# Fitting a nanobody to a helix and its flanking loops

An exposed helix that mixes charged, greasy and aromatic side chains poses a chemical problem: a binder must cover the nonpolar surface without stranding polar groups away from water. Such a helix and its neighboring loops formed the site on this target, a xylose isomerase-like TIM barrel domain-containing protein from Bacillus sp. UMB0893. All structures and outcomes here were computed, and none was measured in an assay.

Target sequence: MYGLFTAQNQNWFEDIVRPLNLPLAYDISHAFISFKGDNRLLLEQIEKLDSYIQYFHVVDSKGQQHDGLQLGTGKINWEPILPFLMNRPYIYEINLKDITAAVEMYESHLYLLHLSKHTYF

Starting nanobody: QVQLVESGGGLVQAGGSLRLSCAASGFTSSIGFYAWYRQAPGKEREWVAAIFGGSGNTKYADSVKGRFTISRDNAKNTVYLQMNSLKPEDTAVYYCYVLRNNEYWGQGTQVTVSA

The predicted pose of the binder on its target:
């Protein structure tokens, strides 16, 4: 589990987020890792927290550690997440091979654009 | 004037192999999202494989993993799809696809796998 909450605080949504109407920054890859790479649990949490999320951090992962992967190259299923991204800000946090070229960020944008053109929402 | 020209389709027996080529012209860089799609009669077009031209990373549909390999020759600006262990259900028109500033589609090449 990444972040402030542990297994001992399994009701953090009901105990903290909901009573305080807490605005959240949601890191998709850290959440995915905390769910041990389970895309269903990731999507369910995004759906539950939707009205509290102000913006996202986006980066891909294989589900075990923070890999910093270009979108589309890890194991996150971006297709069902895309509708939640389209109506609010998000920040790419991809590890770049050449920071001056930023190719991985551009190609991650192309991957999301491809999904938006070829998905059935 | 961007053009995508597929070649390498044809008739092959089940268990056989084919290599599709997509020659891309009119691009100034290898960076982009390159893919193969296919469409069987009466079915929707489906994604098969992708390669990111800049990073070189690849991705495959589950139905073709371990049998198909996508690759790109940057010098020739050509994308390949090596198709091994072909099955009758692989029968389709195969389309080359490129996404950069716009979407570009090839005209398609027929692949027919006989039992």
């Amino acid at each position: 589990m990444y972040g402030l909450f542990t297994a001992q605080n399994q009701n953090w949504f009901e105990d903290i987020v909901r009573p305080l109407n807490l605005p959240l920054a949601y890191d998709i890859s850290h959440a995915f890792i905390s769910f041990k790479g389970d895309n269903r649990l990731l999507l369910e949490q995004i759906e539950k927290l939707d009205s509290y999320i102000q913006y996202f951090h986006v980066v891909d992962s294989k589900g075990q550690q923070h890999d910093g992967l270009q979108l589309g190259t890890g194991k996150i299923n971006w297709e069902p997440i895309l509708p939640f991204l389209m109506n609010r800000p998000y920040i790419y946090e991809i590890n770049l091979k050449d920071i001056t070229a930023a190719v991985e960020m551009y190609e991650s944008h192309l991957y999301l654009l491809h999904l938006s053109k070829h998905t059935y929402f | 004037q961007v053009q995508l020209v597929e070649s390498g389709g044809g008739l092959v027996q089940a268990g056989g192999s084919l290599r599709l080529s997509c020659a891309a012209s009119g691009f100034t860089s290898s960076i982009g999202f390159y893919a193969w799609y296919r469409q069987a009669p009466g079915k929707e077009r489906e994604w098969v494989a992708a390669i990111f031209g800049g990073s070189g990373n690849t991705k495959y549909a589950d139905s073709v993993k371990g049998r198909f390999t996508i690759s790109r020759d940057n010098a020739k600006n050509t994308v390949y799809l090596q198709m091994n262990s072909l099955k009758p259900e692989d029968t389709a028109v195969y389309y080359c696809y490129v996404l950069r500033n716009n979407e570009y589609w090839g005209q398609g090449t027929q692949v027919t796998v006989s039992a």

Numbering is sequential along each chain rather than by an antibody scheme. Every edit was made in the binder, and each candidate was compared with the working design, the best found up to that point.

## 1. Phe52Thr/Lys59Tyr

In the binder's CDR2 loop, Phe52 lay against target Thr73, Glu107 and Tyr111, while Lys59 grazed target Gly72 and Tyr111. In the computational screen, Phe52Thr/Lys59Tyr was predicted to leave binding about the same, and it was not adopted.

Thr52 touched only Glu107, but Tyr59 covered Gly72 and Tyr111 and hydrogen-bonded to the backbone of target Leu71. One ring's gain may have offset the other's loss.

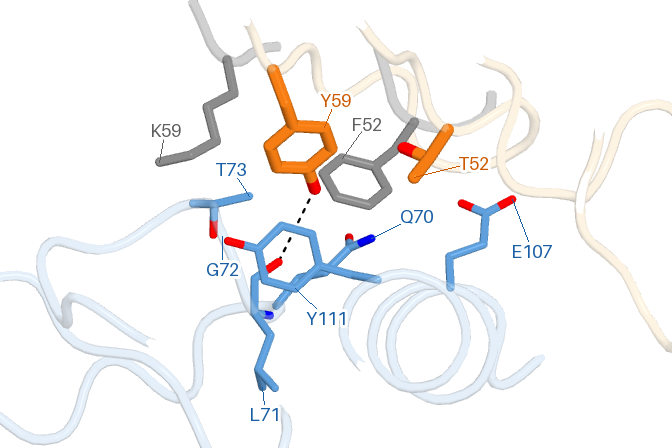
Lys59Tyr and Phe52Thr near target Leu71, Gly72, Glu107 and Tyr111, with old side chains gray, new ones orange and target residues blue. The close-ups each come from a single predicted structure, whose polar contacts are dashed; some don't hold up in repeat predictions, and the text doesn't count them.

## 2. Ile31Ser/Ser55Thr

Ile31 in CDR1 touched target Val103, Tyr106 and Glu107, and Ser55 in CDR2 hydrogen-bonded to target Gln70 and Glu107. According to the prediction, Ile31Ser/Ser55Thr made the binder better at holding the target, and it became the working design.

Ser31 kept only Tyr106. Thr55 preserved the hydrogen bonds and added packing against target Gln70, Val103 and Glu104. Its extra methyl group plausibly helped, although neither edit was tested alone.

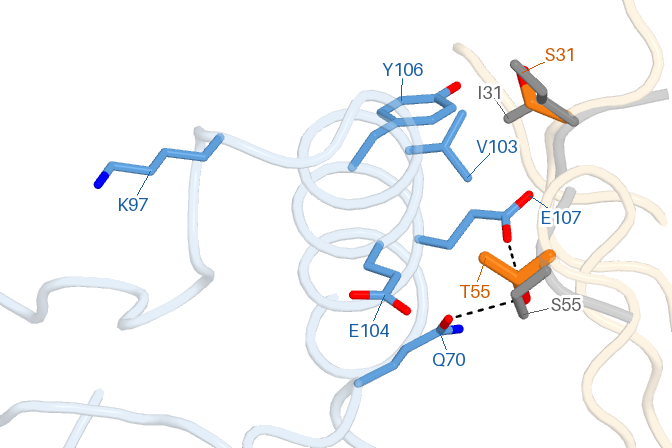
Ser55Thr and Ile31Ser beside target Gln70, Val103, Glu104, Tyr106 and Glu107.

## 3. Ser31Ile/Asn57Arg

Ser31 rested on target Tyr106, while Asn57 in CDR2 hydrogen-bonded to target Gln70 and touched Thr73. The model's output for Ser31Ile/Asn57Arg was impaired binding.

The complex could not be placed reliably. Since isoleucine had been accommodated in the starting design, the long, charged arginine was a reasonable suspect, but the edits were not separated.

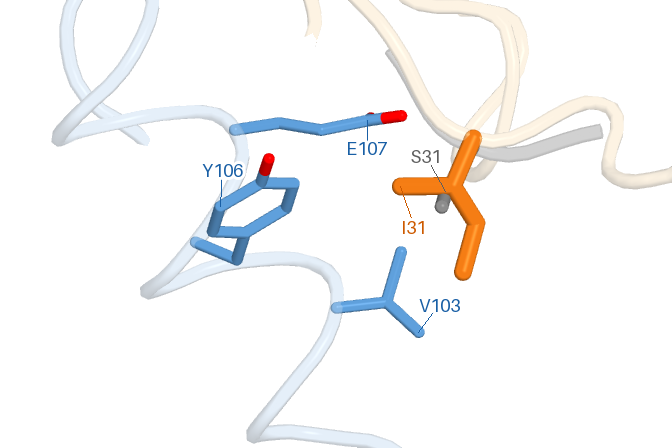
Ser31Ile beside target Val103, Tyr106 and Glu107.

## 4. Lys59Trp

The binder's Lys59 lay against target Tyr111. With tryptophan in its place, the nanobody was expected to bind more loosely.

No dependable binding geometry emerged. A rigid double ring may have fitted poorly where a flexible lysine could adapt.

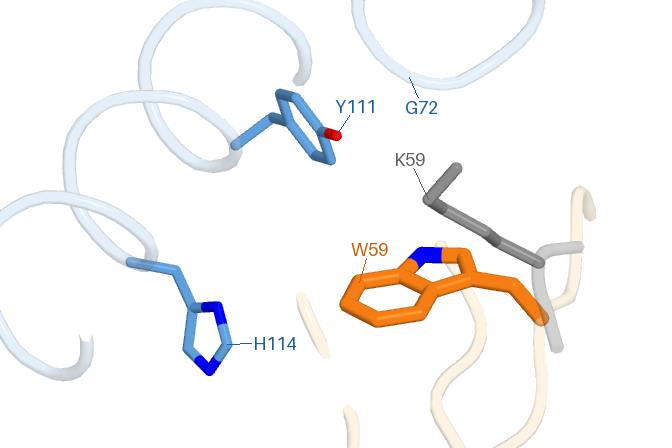
Lys59Trp near target Gly72, Tyr111 and His114.

## 5. Gly32His/Thr55His

Gly32 in CDR1 made a backbone hydrogen bond to target Glu107, and Thr55 engaged target Gln70, Val103, Glu104 and Glu107. With Gly32His/Thr55His, the modelled complex seemed far more loosely bound.

Its arrangement was too uncertain to read contacts from. Either histidine could have disturbed the hydrogen bonds around Glu107.

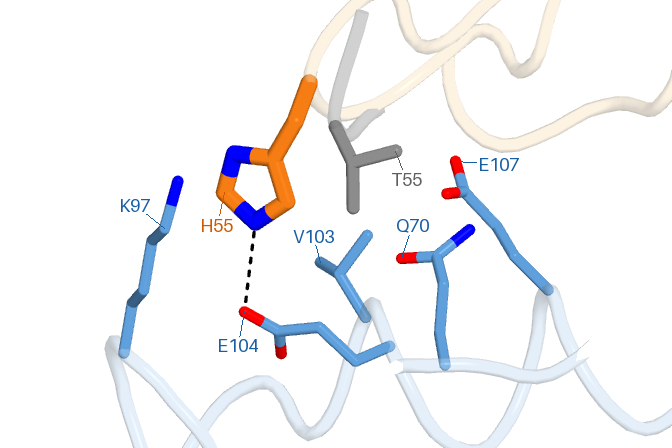
Thr55His among target Gln70, Lys97, Val103, Glu104 and Glu107.

## 6. Thr55Tyr

This edit replaced only Thr55, which hydrogen-bonded to target Gln70 and Glu107 and touched Val103 and Glu104. In the screen, Thr55Tyr was predicted to strengthen binding, and it was carried forward.

Tyr55 gave up those hydrogen bonds and lay against target Lys97 and Glu104. The binder's Phe33 also gained target Tyr111, and its Phe52 gained Gly72 and Thr73. Broader packing, including a ring against the carbon stems of charged side chains, probably outweighed the lost bonds.

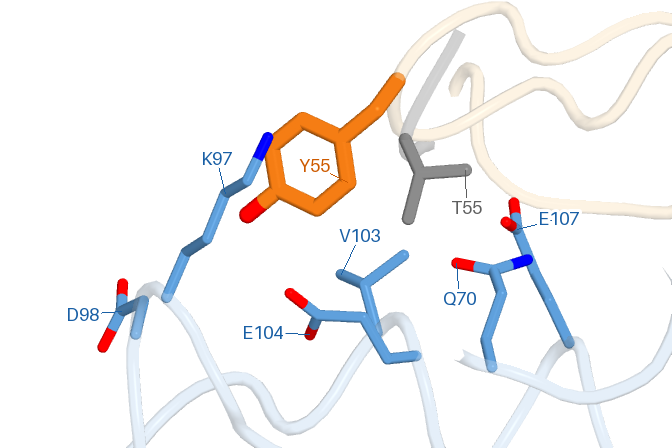
Thr55Tyr near target Gln70, Lys97, Asp98, Glu104 and Glu107.

## 7. Phe52Leu/Gly54Ser

Phe52 now spanned target Gly72, Thr73, Glu107 and Tyr111, and the backbone of Gly54, also in CDR2, bonded to Glu107. According to the prediction, Phe52Leu/Gly54Ser made the binder much worse at holding the target.

The model found no trustworthy placement. Leucine lacks the flat aromatic face and serine may have strained the glycine-rich turn, so either could have been responsible.

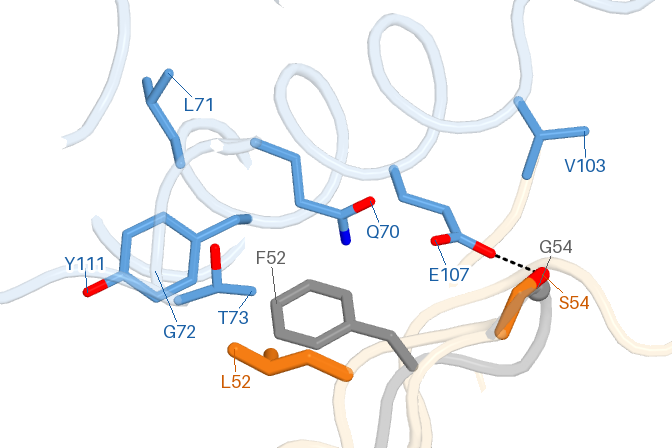
Phe52Leu and Gly54Ser near target Gly72, Thr73, Glu107 and Tyr111.

## 8. Lys59Tyr

Lys59, still against target Tyr111, was changed to tyrosine, this time with Phe52 in place. The computed result for Lys59Tyr was severely impaired binding.

Tyr59 hydrogen-bonded to the backbone of target Gly72 and touched Gly72 and Thr73, and the binder's Glu103 gained a salt bridge to target Lys117. However, Phe52 lost Gly72 and Thr73, and the binder's Phe33 lost Tyr111. The rings at 52 and 59 may have competed for one patch, which would fit the tolerance of Tyr59 alongside the smaller Thr52 in the first candidate.

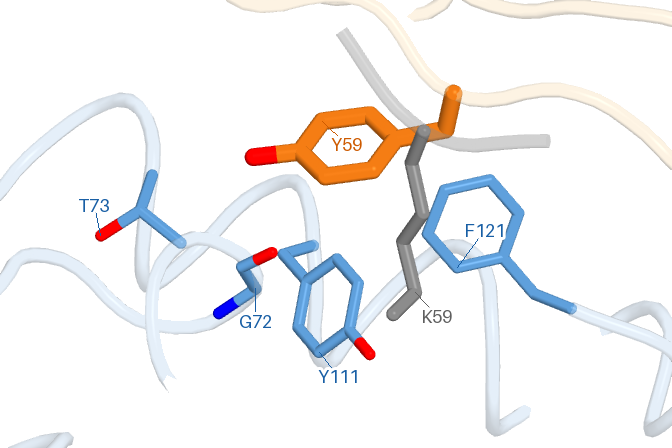
Lys59Tyr beside target Gly72, Thr73, Tyr111 and Phe121.

## 9. Gly54Lys

The binder's Gly54 contacted target Glu107 through a backbone hydrogen bond. With lysine there, the nanobody was expected to bind far more loosely.

No credible complex was obtained. A positive charge near target Glu104 and Glu107 might look attractive, but the turn probably needed glycine's small size or backbone freedom.

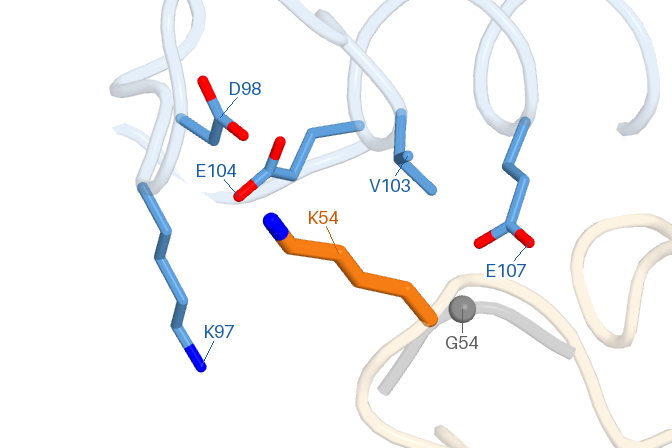
Gly54Lys laid onto the earlier design's pose, near target Lys97, Asp98, Glu104 and Glu107.

## 10. Phe33Tyr/Arg100Leu

Phe33 in CDR1 touched target Leu110, Tyr111 and His114, whereas Arg100 in CDR3 only brushed target Tyr106 and Leu110. With Phe33Tyr/Arg100Leu, the modelled complex seemed more tightly bound, and this became the working design.

Tyr33 kept Leu110 and His114 but lost Tyr111. Leu100 made a backbone hydrogen bond to Tyr106, and the binder's Lys59 gained one to the backbone of target Gly72. Removing a little-used charge may have let CDR3 settle closer, though the credit belonged to the pair.

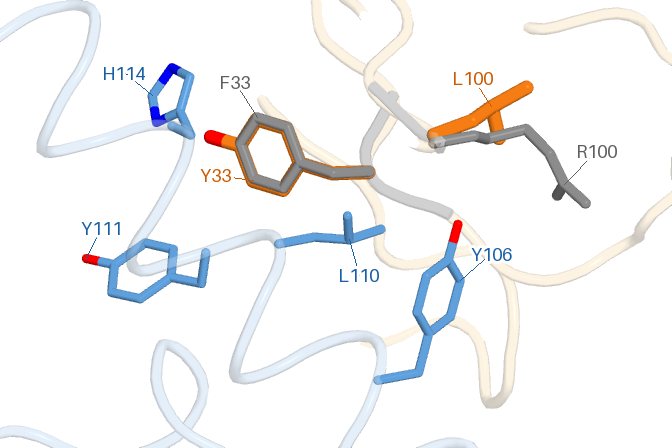
Phe33Tyr and Arg100Leu along target Tyr106, Leu110, Tyr111 and His114.

## 11. Gly32Ile/Tyr97Gln

Gly32 bonded to target Glu107, while Tyr97 in CDR3 leaned on target His114 and hydrogen-bonded to His118. In the screen, Gly32Ile/Tyr97Gln was predicted to weaken binding greatly.

The binder's position was left unresolved. Isoleucine may have crowded the helix, and glutamine removed a ring from beside the histidines, but their effects could not be told apart.

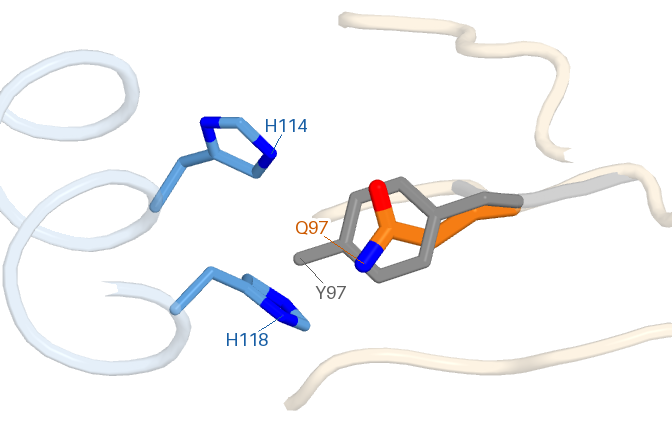
Tyr97Gln laid onto the earlier design's pose, beside target His114 and His118.

## 12. Gly32Phe

Here Gly32, with its backbone bond to target Glu107, was replaced alone. According to the prediction, Gly32Phe left the binder far less able to hold the target.

As with histidine and isoleucine there, no reliable complex formed. This single edit suggested that a backbone so close to the helix left no room for a bulky side chain.

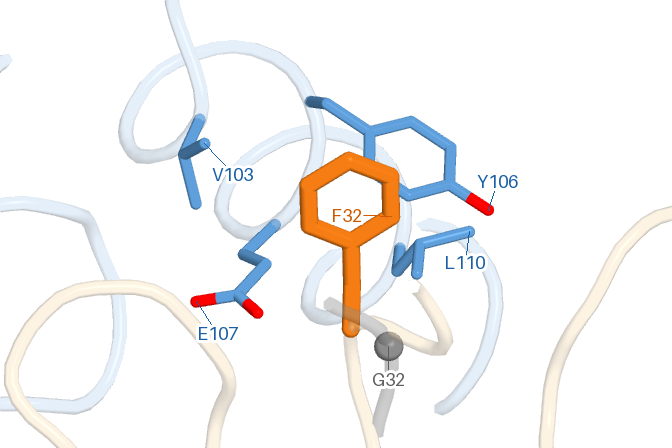
Gly32Phe laid onto the earlier design's pose, near target Val103, Tyr106, Glu107 and Leu110.

## 13. Lys59Val/Tyr97Phe

Lys59 touched target Gly72 and Tyr111 and bonded to the Gly72 backbone, while Tyr97 engaged target His114 and His118. The model's output for Lys59Val/Tyr97Phe was sharply impaired binding.

Val59 only skimmed target Gly72 and Thr73. Phe97 kept His114 but had no hydroxyl for His118. The binder's Tyr33, Tyr55 and Leu99 also lost target Leu110, Val103 and Leu113, respectively. Removing hydrogen bonds on both sides of the site may have loosened the packing between them.

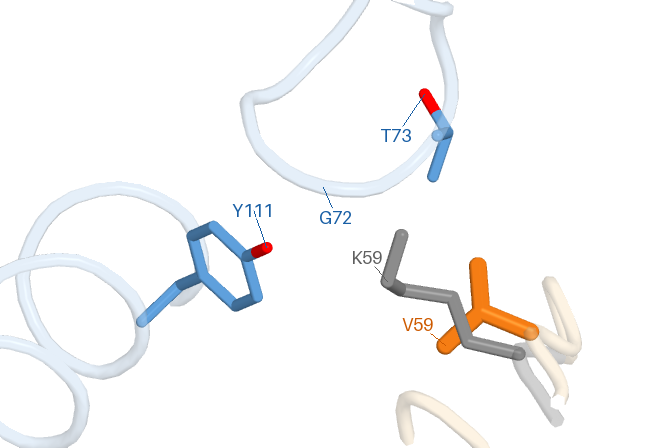
Lys59Val near target Gly72, Thr73 and Tyr111.

## 14. Gly54Asp

Gly54, whose backbone bonded to target Glu107, was next given an acidic side chain. The Gly54Asp nanobody was expected to bind much more loosely.

Its docking remained uncertain. Repulsion from the target's glutamates may have contributed, but lysine had also fared badly, so the loss of glycine itself was the simpler explanation.

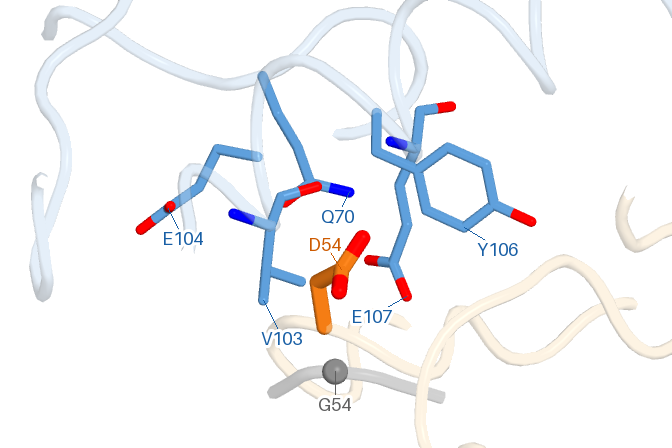
Gly54Asp laid onto the earlier design's pose, near target Gln70, Val103, Glu104 and Glu107.

## 15. Phe52Thr/Tyr55Glu

Phe52 covered target Gly72, Thr73, Glu107 and Tyr111, and Tyr55 covered target Lys97, Val103 and Glu104. With Phe52Thr/Tyr55Glu, the modelled complex seemed far less tightly bound.

No contacts could be assigned with confidence. Unlike the first candidate, Thr52 had no Tyr59 to compensate, and Glu55 may have repelled Glu104.

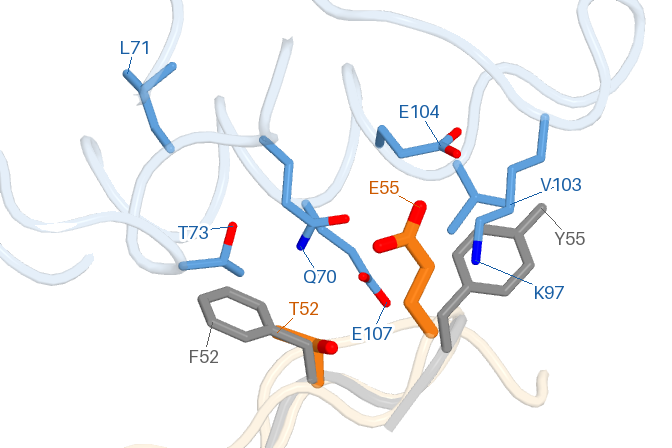
Phe52Thr and Tyr55Glu laid onto the earlier design's pose, near target Thr73, Lys97, Glu104 and Glu107.

## 16. Phe52Gln/Tyr55Val

The same two rings, Phe52 by target Tyr111 and Tyr55 by target Lys97, were exchanged for uncharged residues. In the screen, Phe52Gln/Tyr55Val was predicted to weaken binding greatly.

Again the model settled on no convincing arrangement. With no charge added, lost aromatic surface was the likely problem, though neither ring's share was isolated.

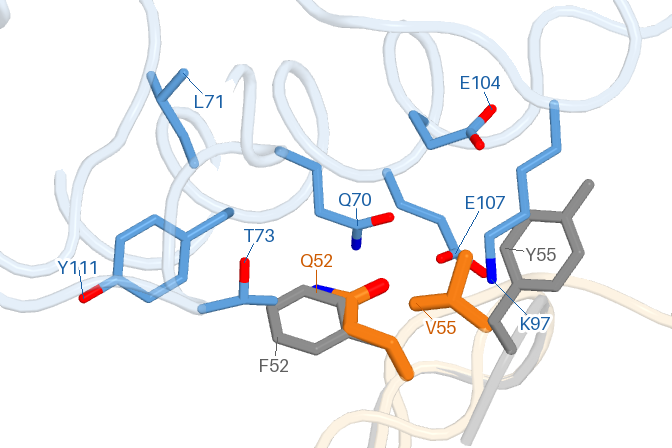
Phe52Gln and Tyr55Val laid onto the earlier design's pose, near target Thr73, Lys97, Glu104 and Tyr111.

## 17. Leu99Ser

Leu99 in CDR3 nestled against target Leu110, Leu113 and His114. According to the prediction, Leu99Ser made the binder worse at holding the target.

The nanobody adopted a different pose, with Ser99 making only glancing contact with target Asn77. A small polar residue probably could not anchor it on the two leucines.

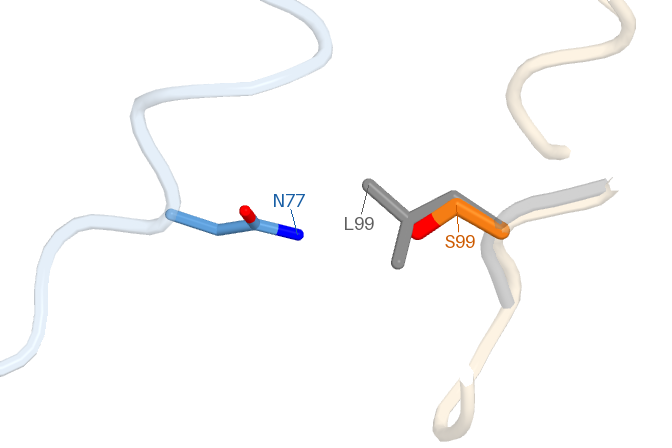
Leu99Ser near target Asn77, with the old binder laid onto the new pose.

## The final design and what the target wants

The best design was candidate 10, carrying Ile31Ser/Phe33Tyr/Ser55Tyr/Arg100Leu relative to the start. Its predicted binding was far better than the starting nanobody's, with moderate confidence in the modelled interface.

Final sequence: QVQLVESGGGLVQAGGSLRLSCAASGFTSSSGYYAWYRQAPGKEREWVAAIFGGYGNTKYADSVKGRFTISRDNAKNTVYLQMNSLKPEDTAVYYCYVLLNNEYWGQGTQVTVSA

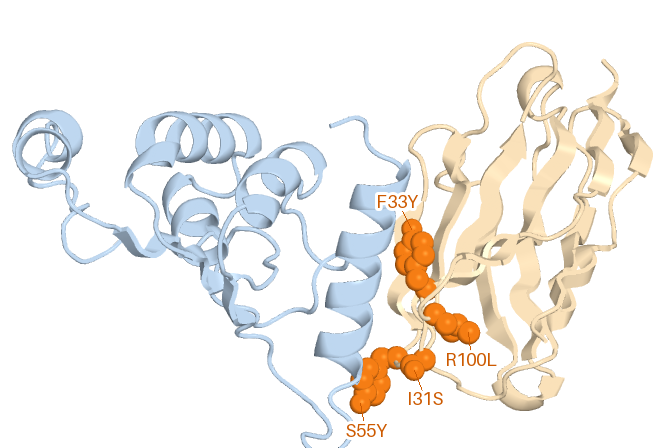
The whole final complex, with the target pale blue, the binder pale orange and side chains that differ from the start as orange spheres.

The predictions favored a close backbone approach to target Glu107, which received hydrogen bonds from the binder's Gly32, Gly53 and Gly54. Around it they favored aromatic cover: binder Phe52 over target Gly72, Thr73 and Tyr111, and binder Tyr55 over target Lys97, Val103 and Glu104. A flexible lysine suited binder position 59, reaching the target's Gly72 backbone.

Farther along the helix, they favored nonpolar packing on target Leu110 and Leu113, supplied by binder Tyr33 and Leu99. Target His114 and His118 took hydrogen bonds from binder Tyr37 and Tyr97, respectively. Binder Ser31 and Leu100, both by target Tyr106, were supported only as members of paired edits.

The predictions argued against bulk at binder position 32, replacing Gly54, a second ring at 59 alongside Phe52, removing both rings at 52 and 55, and a small polar residue at 99.